The target was the DnaK suppressor protein from Micrococcales.

Target sequence: MTSGFEAEEVAAVLHERRREALERLAGTGAEREAVVQAARESVTDDEHDPEGSTIAYERRMLDALTHDMRERVQDVDAALDRLARGTYGTCTRCHRAIPAERLRALPTARTCVACAGR

Starting minibinder: PLPGMMEFFEAMRREGDPDEGVEQYRRQMRNVGLTPRQKRIMRLMLLHYIDRLPPEERARIRRRLQ

Computed backbone of the complex, before any changes:
Amino acid sequence: MTSGFEAEEVAAVLHERRREALERLAGTGAEREAVVQAARESVTDDEHDPEGSTIAYERRMLDALTHDMRERVQDVDAALDRLARGTYGTCTRCHRAIPAERLRALPTARTCVACAGR
Amino acid sequence: PLPGMMEFFEAMRREGDPDEGVEQYRRQMRNVGLTPRQKRIMRLMLLHYIDRLPPEERARIRRRLQ
Repeated sequence: MTSGFEAEEVAAVLHERRREALERLAGTGAEREAVVQAARESVTDDEHDPEGSTIAYERRMLDALTHDMRERVQDVDAALDRLARGTYGTCTRCHRAIPAERLRALPTARTCVACAGR
Repeated sequence: PLPGMMEFFEAMRREGDPDEGVEQYRRQMRNVGLTPRQKRIMRLMLLHYIDRLPPEERARIRRRLQ
């Protein structure tokens, strides 16, 4: 159900969100490779070298960003699939329409607000 | 350099106010103890956070960074 949205307009928003996520993933990947290389050039472990501790922290942050960005691409692809099937905008839990204002703020939403936290 | 990055990360995780996030980002960009790589990582984090904002907030915050 795409009440309040035209399917073509929704698809355009979702494709733009996908493009942005892939761009961020590529940038994060480049920085992750740089940190991995820096770690290979280090001969000390995290417990005896503050610089090694910083590199380890940088890597953890980039890994977390990578995970989040991949999840976002998956969410967008799932939303595009729902759009293609004609179920976009229908809460997957209660099967009522997801409010237009929620879909405007979060185009990949699968549930209404009441069902999201449960 | 590590304390500055951690401070920014904590602000981004706890923070629901994107204007505060931008102010913390700007503070750390002036931190001479951070390397260029560390500043690039912080920029990636900020951009990721901004991309998740509702469209009107996202546009406003992007303009503020210009």

No experiment stands behind the structures or binding outcomes that follow; all are computed predictions.

## Mutant 1

The way I saw it, L44A with M45Q was a predicted loss for binding. In the binder's third helix, Leu44 had rested against target Gly27 and Glu31, whereas alanine only grazed the surface. Glutamine at 45 kept methionine's contact with target Leu65. I suspected the lost leucine packing, though a polar group beside Leu65 may also have cost something.

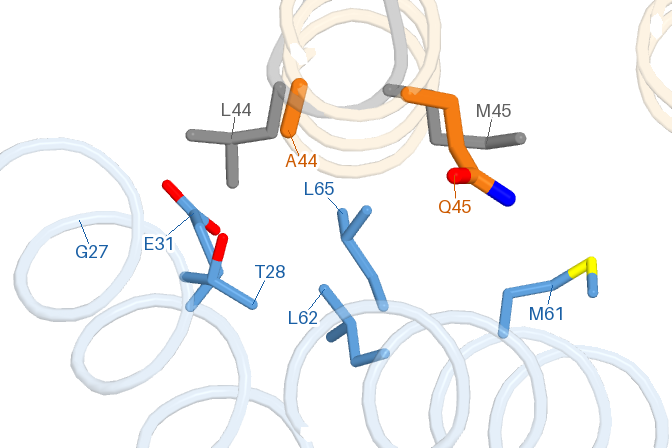
L44A and M45Q near target Gly27, Glu31 and Leu65, with old side chains gray, new ones orange and target residues blue. Throughout, dashed lines are the polar contacts of just the one model drawn; some don't hold up in repeat predictions, and the text doesn't count them.

## Mutant 2

Carrying M5Q and P55I, the binder was predicted to bind the target less readily. Its first-helix Met5 had leaned on target Glu58, which glutamine hardly reached, and its Leu2 lost target Tyr57. In the fourth helix, isoleucine gave up Pro55's faint contacts. Either looser packing or the loss of a rigid proline could have been responsible.

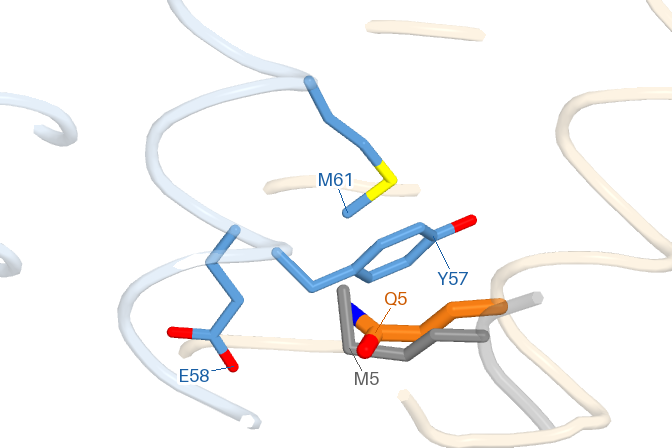
M5Q beside target Tyr57, Glu58 and Met61.

## Mutant 3

Relative to the baseline, I41V with L47R seemed to disfavor complex formation in the model. Both sat in the third helix. The shorter valine kept target Leu62 but lost Glu58. Arginine at 47 still lay against target Arg24, now pairing two positive charges, a plausible penalty. Binder Arg62 also lost its salt bridge to target Glu20.

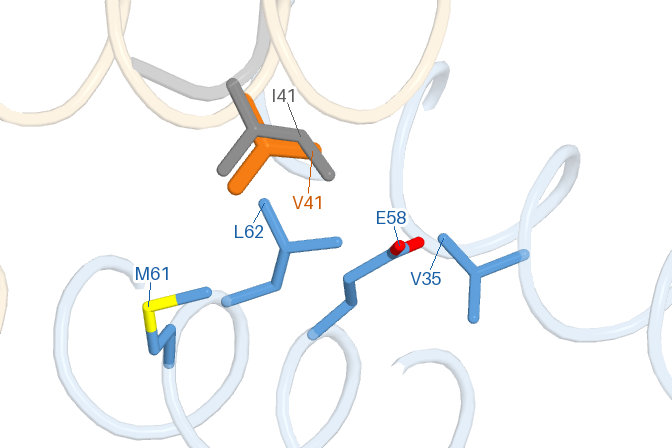
I41V among target Val35, Glu58, Met61 and Leu62.

## Mutant 4

With L2Q and H48T, the modelled complex stayed about as stable as before. In the binder's opening loop, glutamine gave up Leu2's packing against target Tyr57. In the third helix, threonine kept histidine's contacts with target Leu65 and Met69 but dropped Asp68, while binder Leu44 gained target Thr28. Gains and losses may have cancelled, and neither mutation was kept.

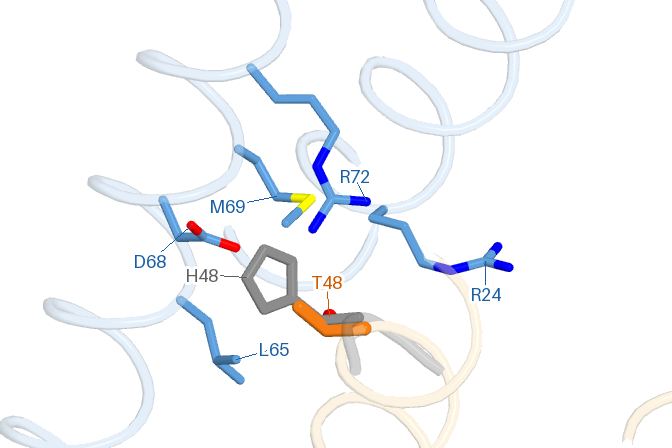
H48T near target Leu65, Asp68 and Met69.

## Mutant 5

I read F9L with L53W as a loss for predicted binding. The binder's first-helix Phe9 had covered target Met61, but leucine found no lasting partner, perhaps for lack of reach. Tryptophan at loop position 53 lost even leucine's slight touch on target Arg17. Binder Met5 and Leu44 each shed packing too.

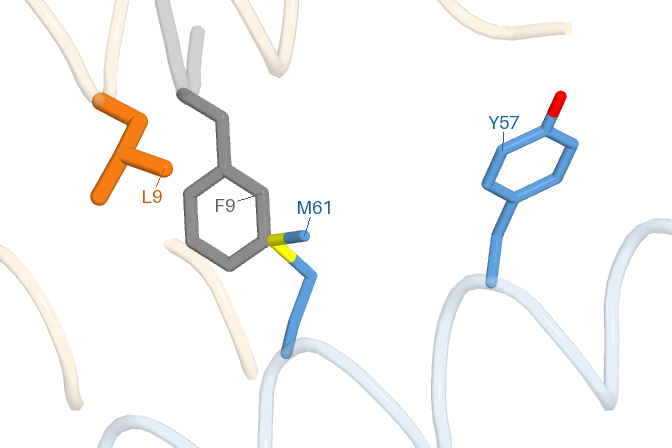
F9L beside target Tyr57 and Met61.

## Mutant 6

Given F9D and L44M, the binder was expected to bind about as before. Aspartate traded Phe9's packing on target Met61 for a hydrogen bond to target Tyr57, and methionine added target Thr28 to leucine's contacts. Meanwhile, binder Leu47 and Arg62 lost target Arg24 and Glu20, respectively. It looked like an even exchange, and the baseline stood.

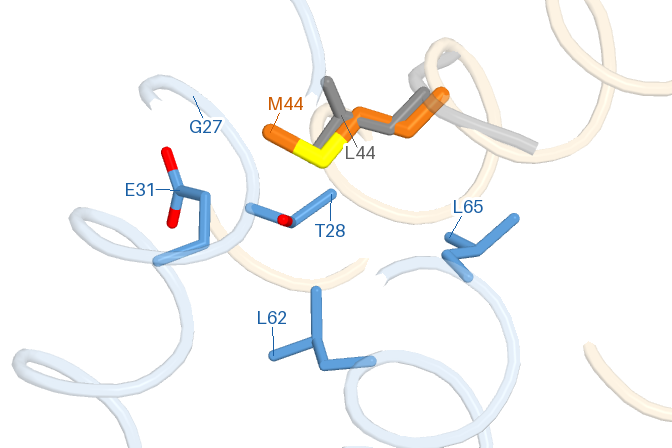
L44M against target Gly27, Thr28 and Glu31.

## Mutant 7

Compared with the baseline, L2F with L44F was computed to disfavor complex formation. Both phenylalanines kept the leucines' contacts, with position 2 adding target Thr54 and position 44 adding target Thr28. The contacts did not explain the decline, a reminder that touching more of a target need not mean fitting it better.

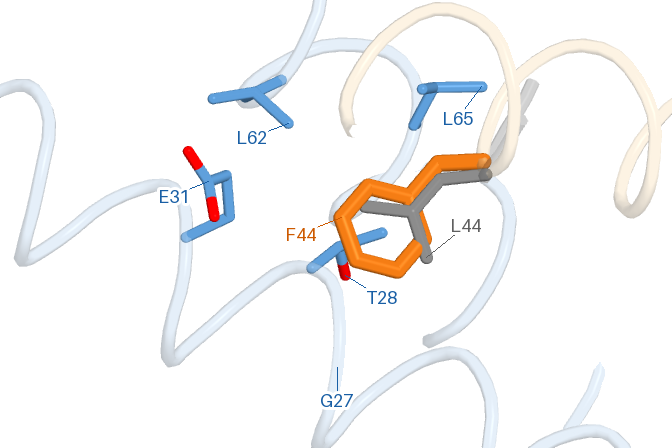
L44F near target Gly27, Thr28, Glu31 and Leu65.

## Mutant 8

Owing to L44Y, L53T and R58L, the predicted complex weakened sharply. No reliable binding arrangement emerged, so I could reason only from the old contacts. Binder Arg58, in the fourth helix, had formed a salt bridge with target Glu20 that leucine could not make. Tyrosine may have crowded Leu44's spot against target Gly27, while binder Leu53 had had little contact to lose.

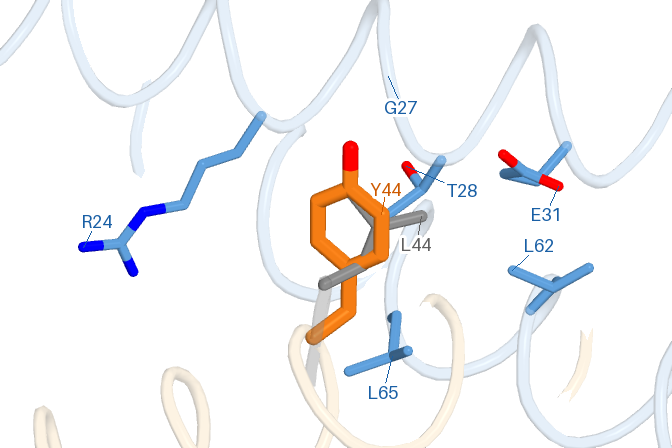
L44Y with target Arg24, Gly27, Thr28 and Glu31.

## Mutant 9

To my eye, M5N with H48Y was a large predicted loss for binding. Tyrosine at 48 kept target Asp68 and Met69 but exchanged Leu65 for Arg72, suggesting that the larger ring fitted the hydrophobic patch poorly. Position 5 shifted from target Glu58 to Tyr57. Binder Leu2 lost that tyrosine, and binder Gln38 lost its hydrogen bond to target Glu58.

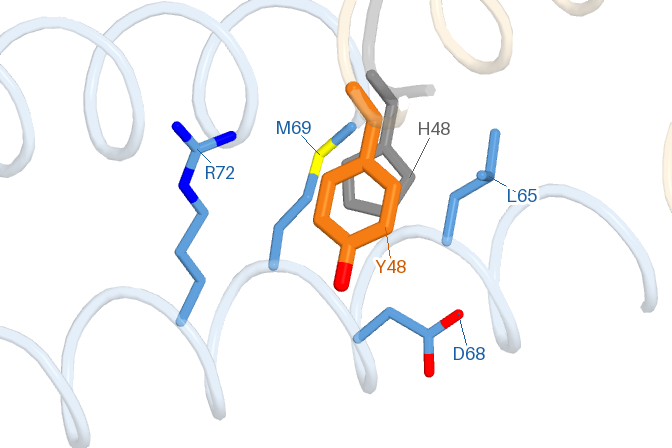
H48Y among target Leu65, Asp68, Met69 and Arg72.

## Mutant 10

Bearing L2V and M6I, the binder was predicted to bind much as before. Loop position 2 and first-helix position 6 both met target Tyr57 before and after, so that ring apparently accepted different hydrophobic partners. The starting design remained the baseline.

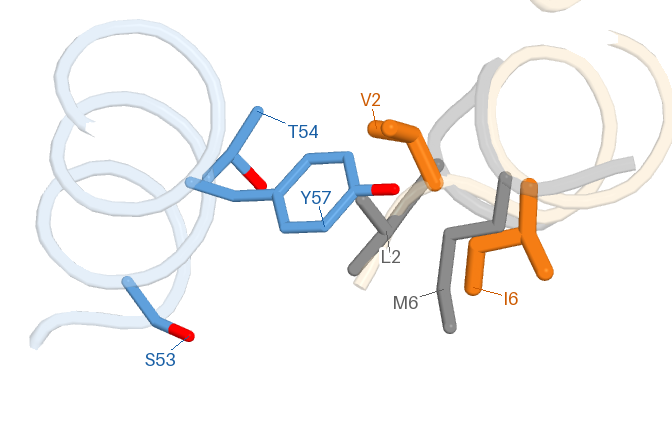
L2V and M6I beside target Ser53, Thr54 and Tyr57.

## Mutant 11

Relative to the baseline, P3K with H48V seemed to favor the modelled complex. Loop position 3 had no stable target contact in either form. Valine at 48 kept target Leu65 and Met69, left Asp68 and reached Arg24, while binder Leu44 gained target Thr28. I inferred that a compact, nonpolar side chain suited this patch, although an indirect effect of P3K remained possible. Both mutations entered the baseline.

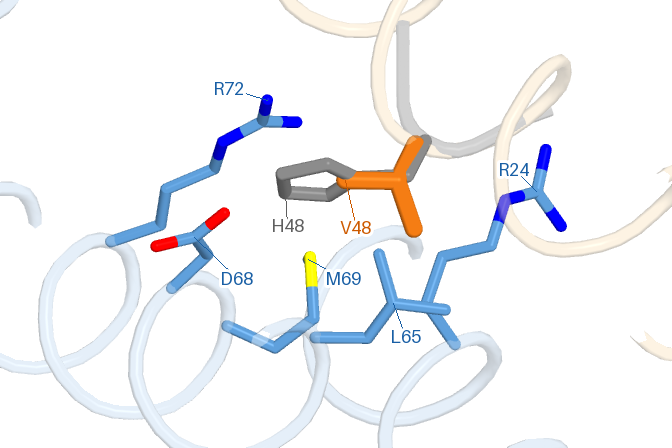
H48V among target Arg24, Leu65, Asp68 and Met69.

## Mutant 12

With F9Y and L44M, the computed complex weakened. Position 9 moved from target Met61 to Ala64, while methionine at 44 touched the same residues as leucine. The cost may have lain elsewhere: binder Arg40 and Val48 lost packing against target Glu31 and Arg24, respectively, and binder Arg62 lost its salt bridge to target Glu20.

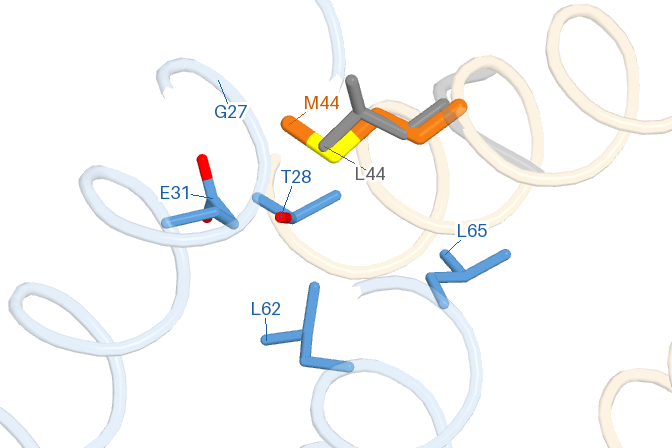
L44M beside target Gly27, Thr28 and Glu31.

## Mutant 13

As I saw it, M6R with R37E was a severe loss for predicted binding. The binder could not be placed with confidence. Its third-helix Arg37 had lain against target Val35 and formed a salt bridge with target Glu58, so reversing the charge probably brought repulsion. Arginine at 6 also replaced a hydrophobic partner of target Tyr57 and may have shared the blame.

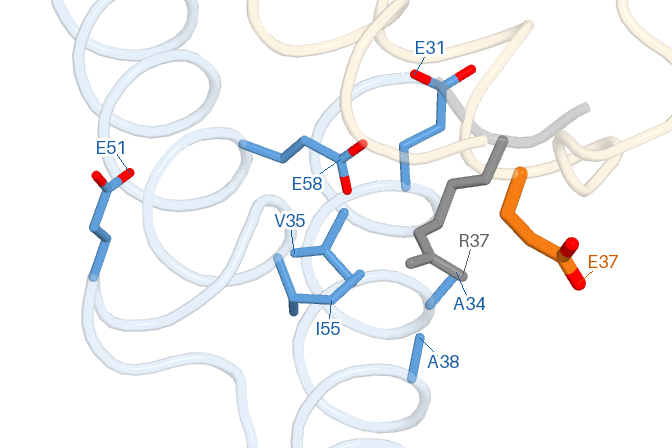
R37E with target Val35, Glu51 and Glu58.

## Mutant 14

Carrying L2F and R40Q, the binder was expected to bind less readily. Phenylalanine kept target Tyr57 and added Glu58. In the third helix, glutamine preserved Arg40's packing against target Glu31 but lost the salt bridge. That charge pair was a likely cause, though L2F had now appeared in two poorer mutants.

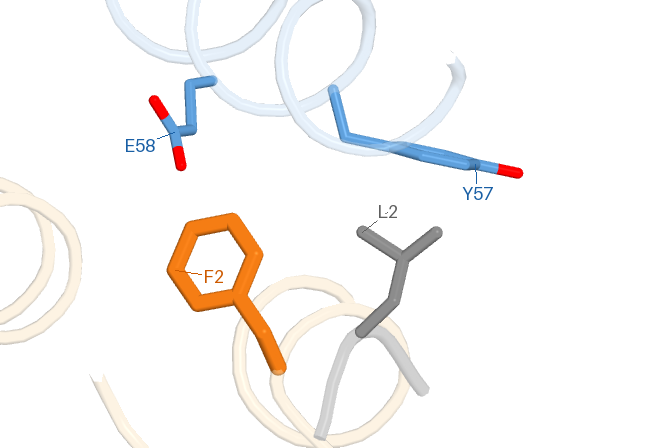
L2F against target Tyr57 and Glu58.

## Mutant 15

Against the baseline, F9M, M45Y and D51P were predicted to disfavor complex formation. Methionine at 9 added target Tyr57 to Met61, and tyrosine at 45 kept its predecessor's packing while hydrogen-bonding to the backbone of target Met61. Proline, however, removed binder Asp51's salt bridge to target Arg24 and may have distorted the third helix, plausibly outweighing those additions.

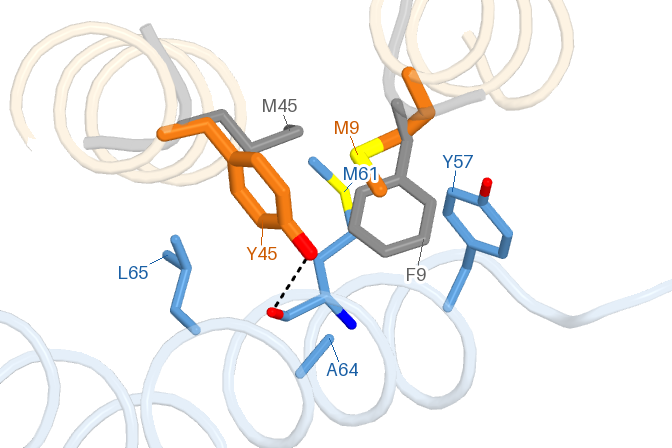
M45Y and F9M near target Tyr57, Met61 and Leu65.

## Mutant 16

Owing to R37N, L47G and R58K, the modelled complex weakened greatly. Asparagine lost Arg37's salt bridge to target Glu58 and only brushed target Val35. Glycine, a poor helix former, surrendered most of Leu47's contact with target Arg24. Lysine at 58 gained a salt bridge to target Glu20, apparently too little compensation.

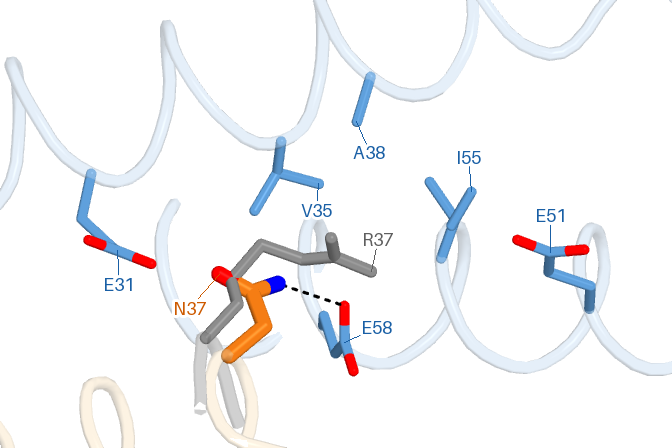
R37N near target Glu31, Val35 and Glu58.

## Mutant 17

I read M6L with G16P as a predicted gain for binding. Leucine at 6 held target Tyr57, as methionine had, and added Met61. Binder Phe9 gained target Leu65, and binder Arg58 regained its salt bridge to target Glu20. Position 16 made no lasting contact either way, but proline may have stiffened its loop. I could not separate these effects, and both mutations joined the baseline.

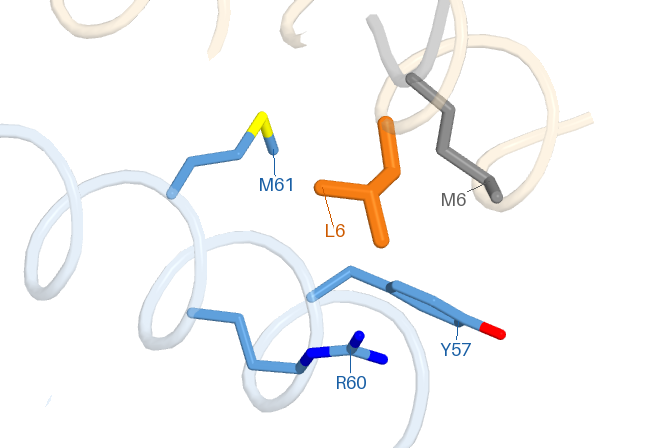
M6L beside target Tyr57, Arg60 and Met61.

## Mutant 18

Given F9Y, R13K and N31R, the binder was predicted to bind more readily. Tyrosine at 9 left target Met61 and Ala64, kept Leu65, and both pressed against and hydrogen-bonded to Asp68. One helical turn along, lysine preserved Arg13's salt bridge to that aspartate and added packing. Loop position 31 still had no steady partner. The grip on target Asp68 seemed the likeliest benefit, since F9Y had made no such bond when paired with L44M in a poorer mutant. All three mutations were kept.

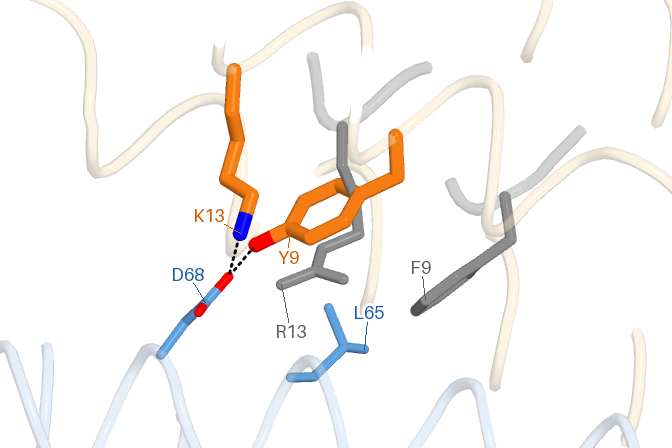
F9Y and R13K near target Leu65 and Asp68, with the old binder laid onto the new pose.

## What the predictions favored

That mutant was the best overall, with a confidently modelled interface and far better predicted binding than the start. It carried P3K, M6L, F9Y, R13K, G16P, N31R and H48V.

Final sequence: PLKGMLEFYEAMKREPDPDEGVEQYRRQMRRVGLTPRQKRIMRLMLLVYIDRLPPEERARIRRRLQ

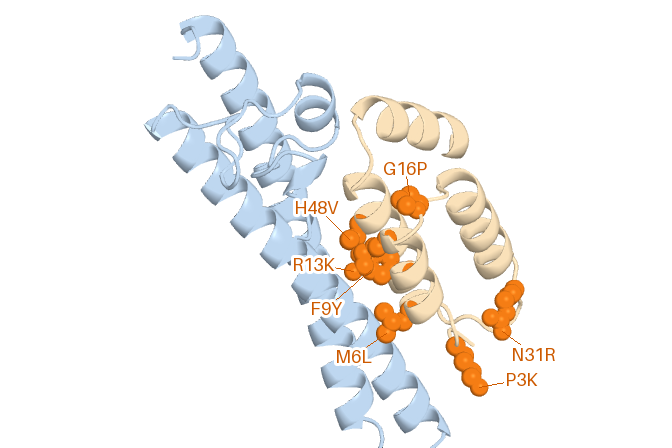
The whole final complex, with the target pale blue, the binder pale orange and side chains that differ from the start as orange spheres.

Because mutations always came in groups, the preferences at single positions remained inferences. The predictions favored a hydrophobic center, with binder Ile41, Leu44, Met45 and a compact Val48 covering target Met61, Leu62, Leu65 and Met69. Binder Leu47 lay along target Arg24, and aliphatic side chains at binder positions 2 and 6 met target Tyr57 and Met61.

Around that center, they favored complementary polar groups: binder Arg37 and Gln38 for target Glu58, binder Arg40 for target Glu31, and binder Asp51 for target Arg24. Target Asp68 was best served by a hydrogen-bonding tyrosine at binder position 9 and a positive side chain at 13.

They disfavored designs that removed the charges at binder positions 37, 40 or 51, trimmed the hydrophobic side chains at 41, 44 or 47, or made Met5 polar. The other features to avoid, by these predictions, were large aromatic rings at 44 or 48, a positive charge facing target Arg24, and glycine or proline in the binder's third helix.